# Fitting a nanobody to a Lactococcus HTH-type regulator

The nanobody covered a surface of helices and connecting loops on its target, an HTH-type transcriptional regulator from Lactococcus. That surface offered leucine and methionine side chains, several lysines and exposed backbone groups. Every structure and binding outcome here came from computation rather than experiment.

Target sequence: MISRRLLLFHLISDEALQDIKGGCLCGNIRRIRLDKLMTQDMLANKLYVTKQAISYWETGRRKPSIDNLIRLKHLFNVSYEELFK

Starting nanobody: QVQLQESGGGLVQAGGSLRLSCAASGQTSSIAVMGWFRQAPGKEREFVALIASRGGSTYYADSVQGRFTISRDNAETTVYLQMNSLKPEDTAVYYCAANTASAFILEIGAVYWGQGTQVTVSS

Structure prediction before any mutation:
Amino acid sequence: MISRRLLLFHLISDEALQDIKGGCLCGNIRRIRLDKLMTQDMLANKLYVTKQAISYWETGRRKPSIDNLIRLKHLFNVSYEELFK
Amino acid sequence: QVQLQESGGGLVQAGGSLRLSCAASGQTSSIAVMGWFRQAPGKEREFVALIASRGGSTYYADSVQGRFTISRDNAETTVYLQMNSLKPEDTAVYYCAANTASAFILEIGAVYWGQGTQVTVSS
């Protein structure tokens, strides 16, 4: 269930999310992508973003938007706990 | 459907080399990515390397970067893992895997697995 309530939750606390979970997210995106045998190009195509955006997310240079985070979670079919652990 | 068969595992001394092979059969034209995972006793399976069918892009786990090389043959039906400078920590069952392309934009394709080949690195 990726719902509007989950989207609103993340919009409310973006700075707190960054402080608490910043380093864990970038490494987890790369790990889960590779565990599913996906190239950065494949993930970018599935999310309608550039390969460079994926690279920035995975190196921690930028974080995904709330919308892209929800789409990542759904595409990977994982819990938010797995995505941020 | 895709079937994968690994070969090339065995016993090797630390510092040595092995070359693993993975032959794919069945509907191999649908394979978008092939790669290798490994699982040591009592540990979770971990990603080792992958190679894309189009463009030949490769990705490696940090623990093997610079020591292992993934490659494929011209027909893209056999993938190799050249393992150099082997360490006892590389001891594991190595699994070949293939991800087939999905036509659906929001779906990851199906992943197929081989049966595994044992690699043992003695000190």
């Amino acid at each position: 269930m990726i719902s509007r309530r989950l989207l609103l939750f993340h919009l409310i606390s973006d700075e707190a999310l960054q402080d608490i979970k910043g380093g864990c997210l970038c490494g987890n995106i790369r790990r889960i992508r590779l565990d599913k045998l996906m190239t950065q190009d494949m993930l970018a195509n599935k999310l309608y973003v550039t390969k460079q955006a994926i690279s920035y997310w995975e190196t921690g240079r930028r974080k995904p938007s709330i919308d892209n985070l929800i789409r990542l979670k759904h595409l990977f079919n994982v819990s938010y706990e797995e995505l941020f652990k | 459907q895709v079937q994968l068969q690994e070969s090339g595992g065995g016993l090797v001394q630390a510092g040595g080399s092995l070359r693993l092979s993975c032959a794919a059969s069945g509907q191999t034209s649908s394979i978008a990515v092939m790669g290798w995972f490994r699982q040591a006793p009592g540990k979770e399976r971990e990603f080792v390397a992958l190679i894309a069918s189009r463009g030949g892009s490769t990705y490696y786990a940090d623990s093997v970067q610079g020591r292992f090389t993934i490659s494929r043959d011209n027909a893209e039906t056999t993938v190799y893992l050249q393992m150099n400078s082997l360490k006892p920590e590389d001891t594991a069952v190595y699994y070949c895997a293939a991800n087939t392309a999905s036509a659906f934009i929001l779906e990851i394709g199906a992943v197929y697995w081989g049966q595994g080949t044992q690699v043992t690195v003695s000190s």

Residues are numbered sequentially along each chain, not by an antibody scheme. All mutations were in the nanobody, and each mutant was built on and compared with the best design so far, called the template.

## Facing target L37 and K46

The first mutant was L50→V + A98→I. L50, in CDR2, lay against target L34 and L37, while A98, in CDR3, only grazed target L37. Against the template, predicted binding was much weaker. The model found no reliable placement for the mutant. Valine shortens a hydrophobic contact and isoleucine adds bulk where there may have been little room, but either could have been responsible.

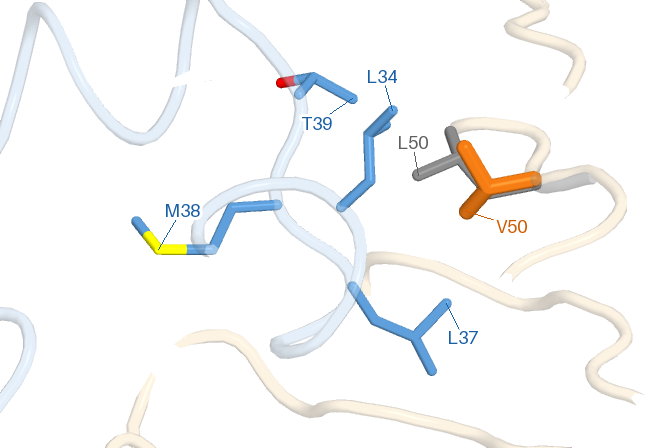
L50→V overlaid on the template's pose, with the old side chain in gray, the new one in orange, and target L34, L37, M38 and T39 in blue. Dashes in these pictures mark polar contacts in a single prediction; the description keeps to bonds found in a majority of the models.

Next came N99→Q + F104→Y, both in CDR3. N99 touched target L37 and hydrogen-bonded to the backbone of target K36 and L37, while F104 used its own backbone to bond to target K46. The computed call was that binding fell sharply. No dependable complex emerged. Glutamine's extra carbon may have carried the amide past its partners, although the tyrosine's effect could not be separated.

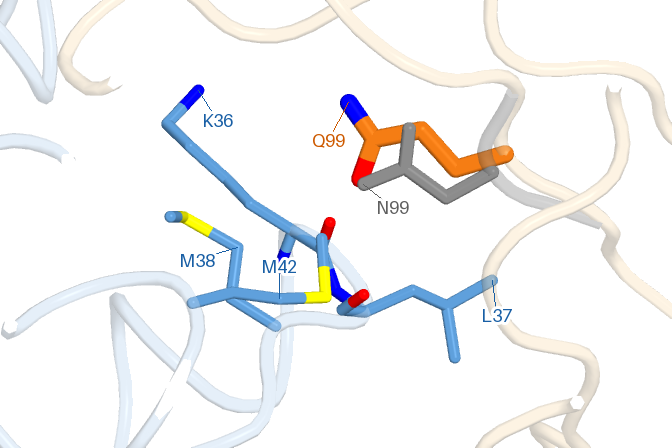
N99→Q overlaid on the template's pose, near target K36, L37, M38 and M42.

S102→F replaced a small CDR3 residue whose backbone also bonded to target K46. Introducing it was predicted to lower binding greatly. The mutant's position on the target became uncertain. Even a backbone contact can depend on the side chain, and a large ring may have prevented the loop from folding closely around the lysine.

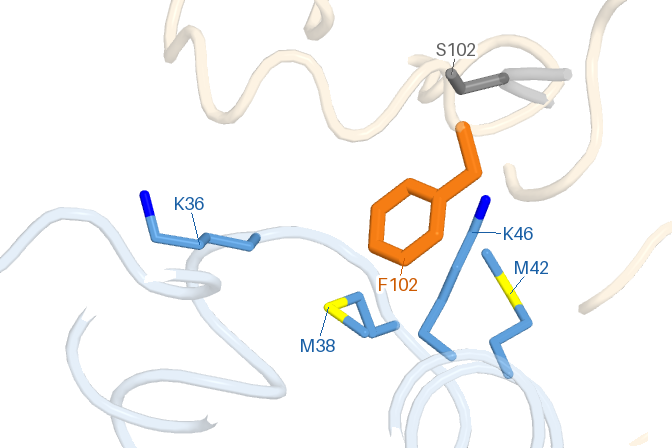
S102→F beside target K36, M38, M42 and K46.

A98→W put the largest side chain where alanine had just brushed target L37. In the model, it seemed highly unfavorable to binding. No convincing arrangement of the two proteins remained. A light contact need not mean an empty pocket, and the indole probably needed more space than the base of CDR3 allowed.

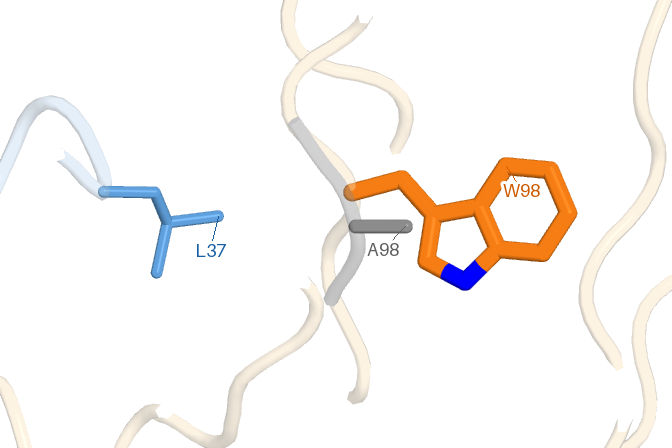
A98→W beside target L37.

N99→Y changed only the asparagine that bonded to the backbone of target K36 and L37. This binder was a far weaker predicted hit than the template. It could not be placed with confidence. Tyrosine can form hydrogen bonds, but its hydroxyl sits beyond a rigid ring, probably too far out to replace the short amide.

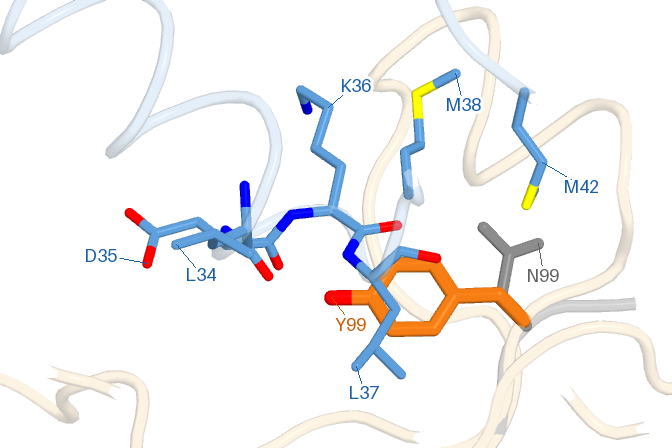
N99→Y overlaid on the template's pose, near target L34 through M38 and M42.

## CDR3 and the target's lysines

I108→H altered a CDR3 residue nestled among target K36, M38, L75 and F76. The mutant's predicted binding underperformed the template's. Histidine kept no consistent contact with the target. The backbone bonds from S102 and F104 to target K46 also vanished, as did the contact between binder A32 and target M42. A flat, polar ring likely suited this greasy hollow poorly, suggesting that isoleucine had helped anchor the whole loop.

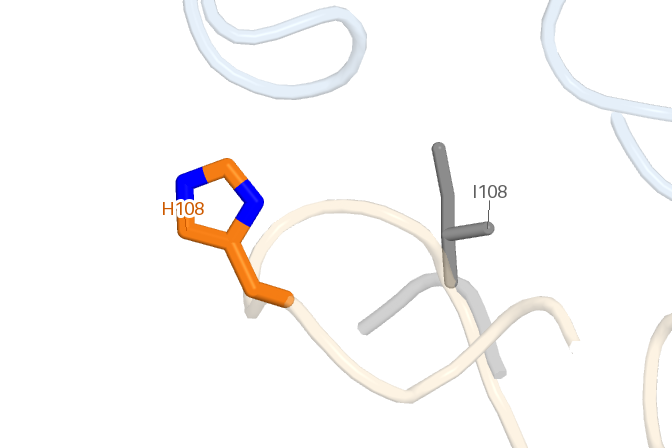
I108→H with the old binder overlaid on the new pose, and no target residue near enough to draw.

S102→K returned to the serine whose backbone bonded to target K46. Compared with the template, modelled binding was far weaker. The prediction gave no trustworthy pose. A positive charge near the target's lysine may have hurt, but phenylalanine had also fared badly, making limited room the simpler shared explanation.

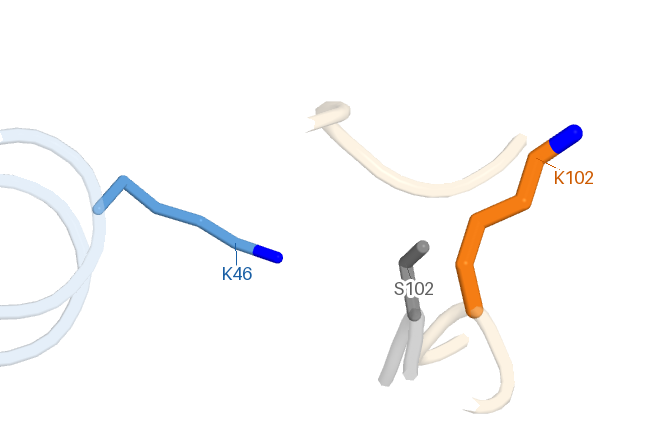
S102→K beside target K46.

N99→D + L106→I changed the asparagine bonded to target K36 and L37, along with a CDR3 leucine that lightly touched target K46 and L75. The prediction put binding far down. The complex had no well-defined arrangement. Aspartate matches asparagine in size but cannot donate a side-chain hydrogen bond to a backbone carbonyl. That was a plausible cause, though the altered branching at 106 may have contributed.

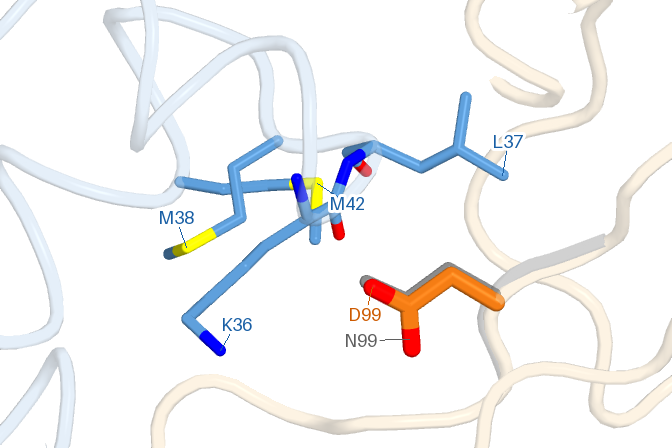
N99→D overlaid on the template's pose, near target K36, L37, M38 and M42.

N99→K offered the backbone of target K36 and L37 a charged amine in place of the amide. This was expected to reduce binding severely. Again, no reliable pose was found. Lysine can donate hydrogen bonds, so the result suggested that length and neutrality mattered as well.

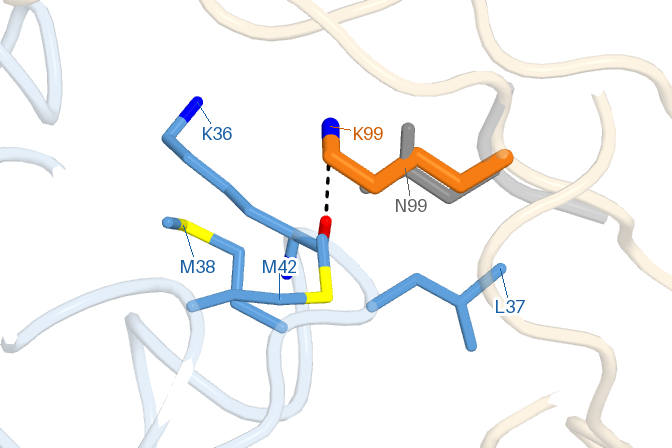
N99→K beside target K36, L37, M38 and M42.

## The nanobody face around target L37

G35→A added a methyl group to a CDR1 glycine that scarcely reached target L37. The change appeared unfavorable to predicted binding. Both the new alanine and binder A97 now pressed against target L37, but the backbone bond from framework Y60 to target R30 disappeared. The methyl may have nudged the target aside, gaining local contact at the expense of the wider fit.

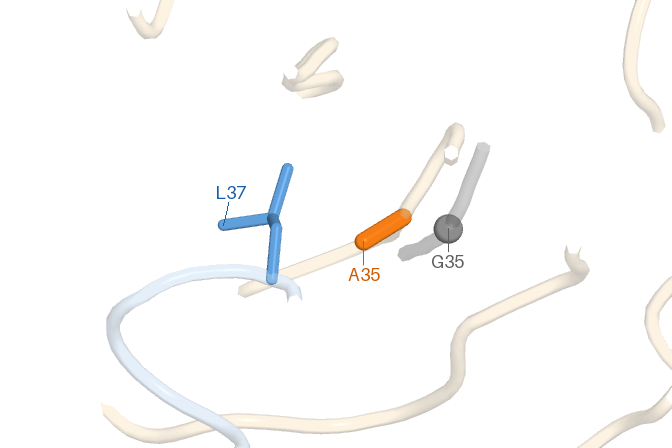
G35→A beside target L37.

L50→F enlarged the CDR2 residue resting on target L34 and L37. The resulting binder was a weaker computed hit than the template. Phenylalanine kept those contacts and reached target M38 and T39 too. However, binder Y59 stopped packing against target Q40, and Y60 lost its bond to target R30. The ring probably acted as a wedge, lifting the neighboring edge of the interface.

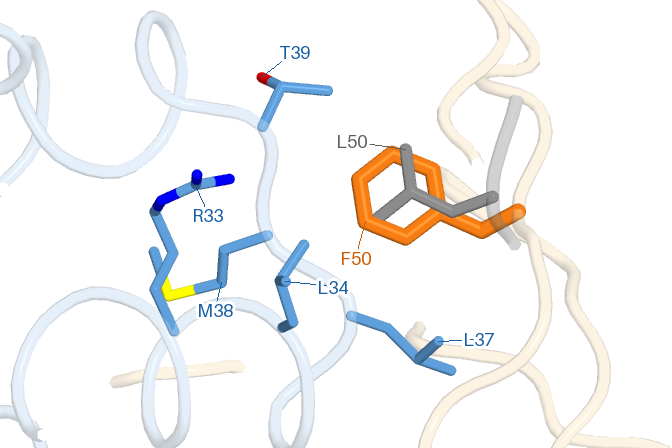
L50→F among target R33, L34, L37, M38 and T39.

V111→I lengthened a CDR3 valine that only skimmed target K36 and L37. This mutant's modelled binding outperformed the template's. Isoleucine settled against target K36, with no contacts lost elsewhere. Lysine has a hydrocarbon stem beneath its charged tip, and the added carbon plausibly closed a small gap beside it. The mutant became the new template.

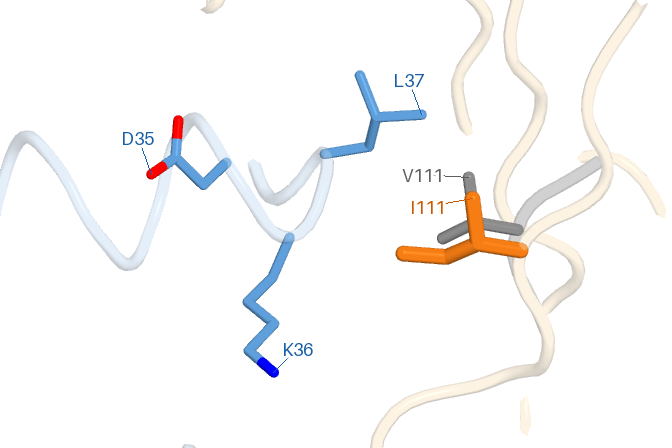
V111→I beside target D35, K36 and L37.

V33→I made the same substitution in CDR1, where valine already lay against target L37 and M42. Relative to the new template, predicted binding was much weaker. Isoleucine retained both partners, but binder Y59 lost its packing against target Q40 and its hydrogen bond to that residue's backbone. This site was apparently already full, so the extra carbon may have shifted the target. V33 was kept.

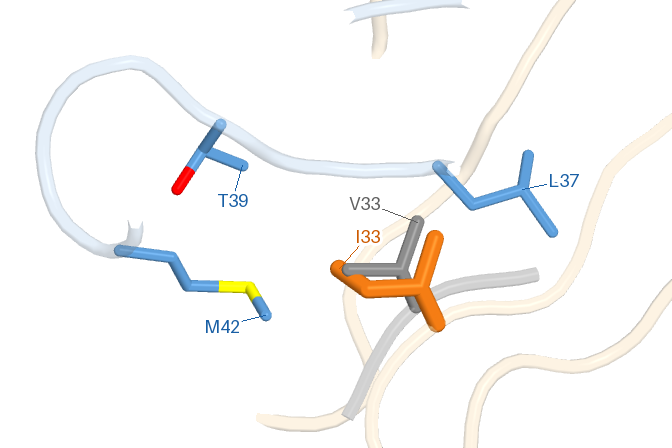
V33→I beside target L37, T39 and M42.

## Across the CDR loops

G35→E + F104→Y changed the glycine near target L37 and the phenylalanine whose backbone bonded to target K46. The computed verdict was a steep drop in binding. No credible pose was obtained. Since even alanine had been unfavorable at 35, a larger, charged side chain beside the leucine was a likely cause. F104→Y was again paired with another mutation, leaving its own effect unknown.

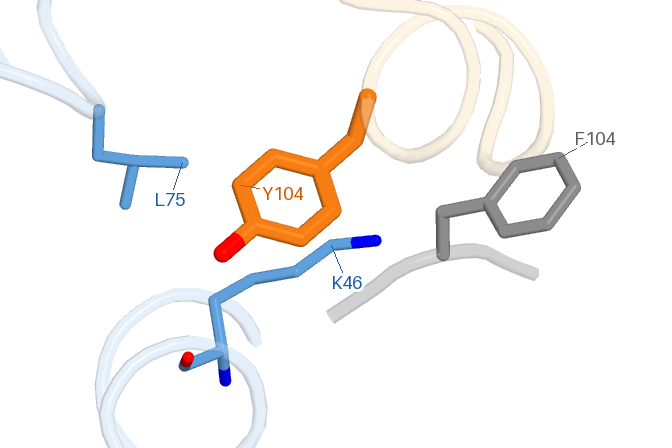
F104→Y overlaid on the template's pose, near target K46 and L75.

I105→Q + L106→Y altered adjacent CDR3 residues. I105 lay against target K46 and Y48, and in this template L106 rested on target H74. Introducing the pair was predicted to raise binding. Glutamine preserved isoleucine's contacts and added hydrogen bonds to the backbone of target N45 and K46, whereas tyrosine only brushed target L75. The amide may have satisfied exposed carbonyls at the end of the target's helix, though neither mutation was tested alone. Both joined V111→I in the template.

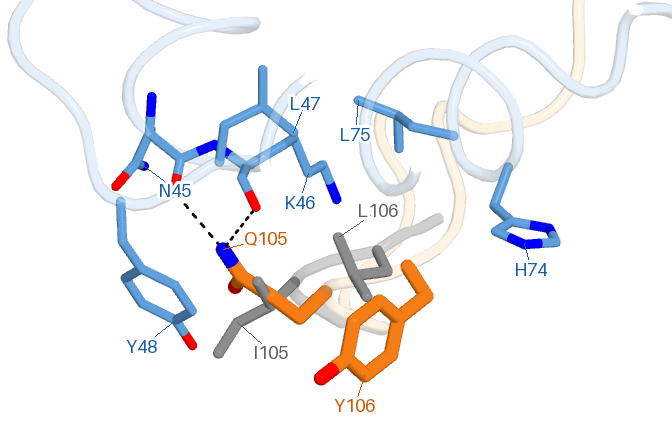
I105→Q + L106→Y beside target N45 through Y48, H74 and L75.

N99→R + Q105→V replaced the amides that bonded to the target backbone, at K36 and L37 and at N45 and K46 respectively. Together they seemed strongly unfavorable to modelled binding. Arginine still touched target L37 but kept only the bond to K36. Valine contacted only target Y48, and binder A32 lost touch with target M42. The missing hydrogen bonds probably mattered, but the loss could not be divided between the mutations.

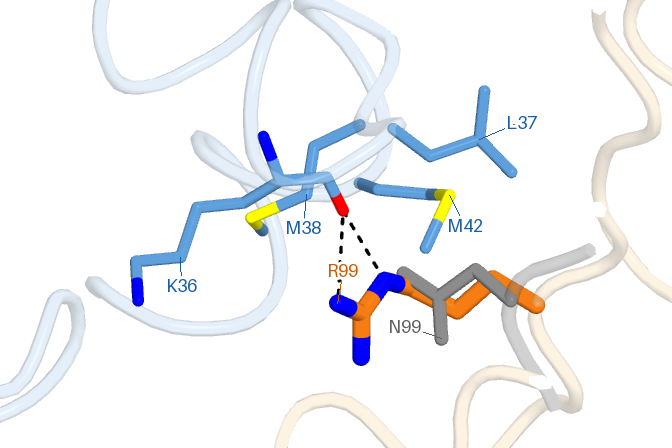
N99→R beside target K36, L37, M38 and M42.

Y59→W + I111→E changed the CDR2 tyrosine spread across target R33, L34, T39 and Q40, and the isoleucine lying against target K36. This binder was a much weaker predicted hit than the template. Its placement was unresolved, so there was no evidence of a salt bridge between glutamate and the lysine. Lost hydrophobic contact at 111, an oversized ring at 59, or both could have been at fault.

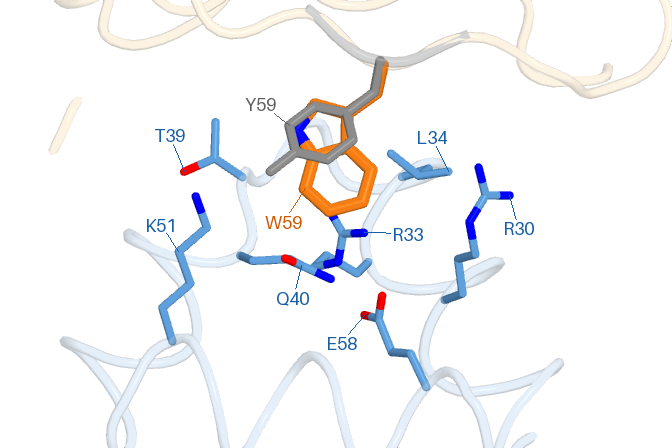
Y59→W overlaid on the template's pose, near target R30, R33, L34, T39 and Q40.

N99→D + F104→W altered the asparagine bonded to target K36 and L37 and the phenylalanine whose backbone met target K46. The mutant's predicted binding fell far short of the template's. The model settled on no reliable complex. Loss of the amide donor fitted the earlier aspartate result, although tryptophan may also have disturbed the loop.

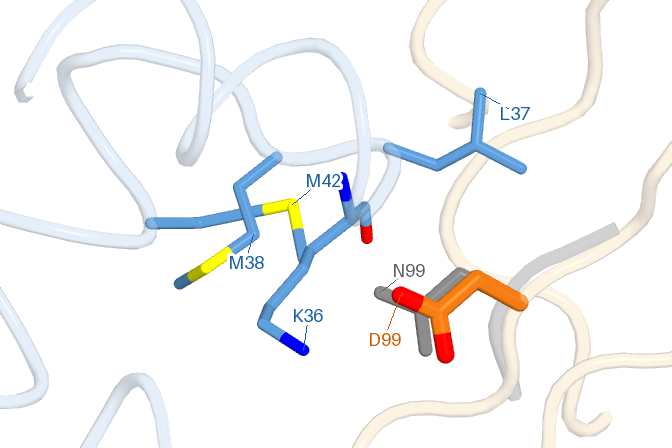
N99→D overlaid on the template's pose, near target K36, L37, M38 and M42.

## What this target wants

The best design overall carried I105→Q + L106→Y + V111→I. Its predicted binding was far better than that of the starting nanobody, and its modelled interface was moderately confident.

Final nanobody: QVQLQESGGGLVQAGGSLRLSCAASGQTSSIAVMGWFRQAPGKEREFVALIASRGGSTYYADSVQGRFTISRDNAETTVYLQMNSLKPEDTAVYYCAANTASAFQYEIGAIYWGQGTQVTVSS

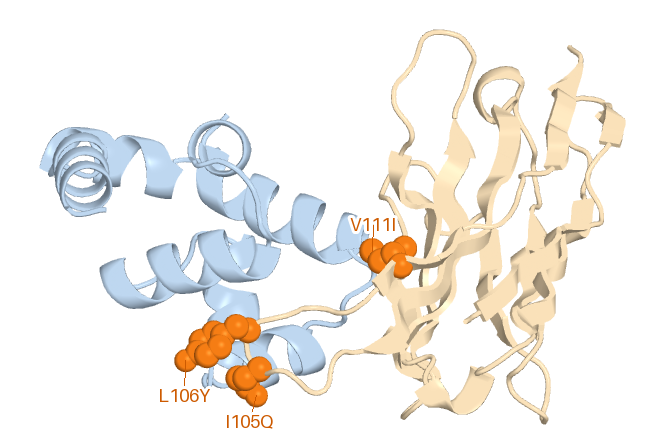
The final complex, with the target in pale blue, the nanobody in pale orange and the side chains changed from the start as orange spheres.

The predictions favored a closely fitted hydrophobic face over target L34, L37 and M42. Binder V33 and L50 supplied it, along with A32 and framework F37 and F47, while aromatic Y59 covered the edge around target Q40. In CDR3, they favored isoleucine at 108 for the hollow beside target M38, L75 and F76, and at 111 for target K36.

The favored polar contacts relied on backbone groups. Binder N99 suited the backbone of target K36 and L37, and every mutant that replaced it scored far worse. Q105, introduced together with Y106, reached the backbone of target N45 and K46, while the backbones of binder S102, F104 and E107 held target K46.

The predictions argued for keeping binder G35, A98 and S102 small, and against extra bulk at 33 or 50, a polar ring at 108, and large or charged replacements at 99. Added contact was favored only where the surrounding fit survived.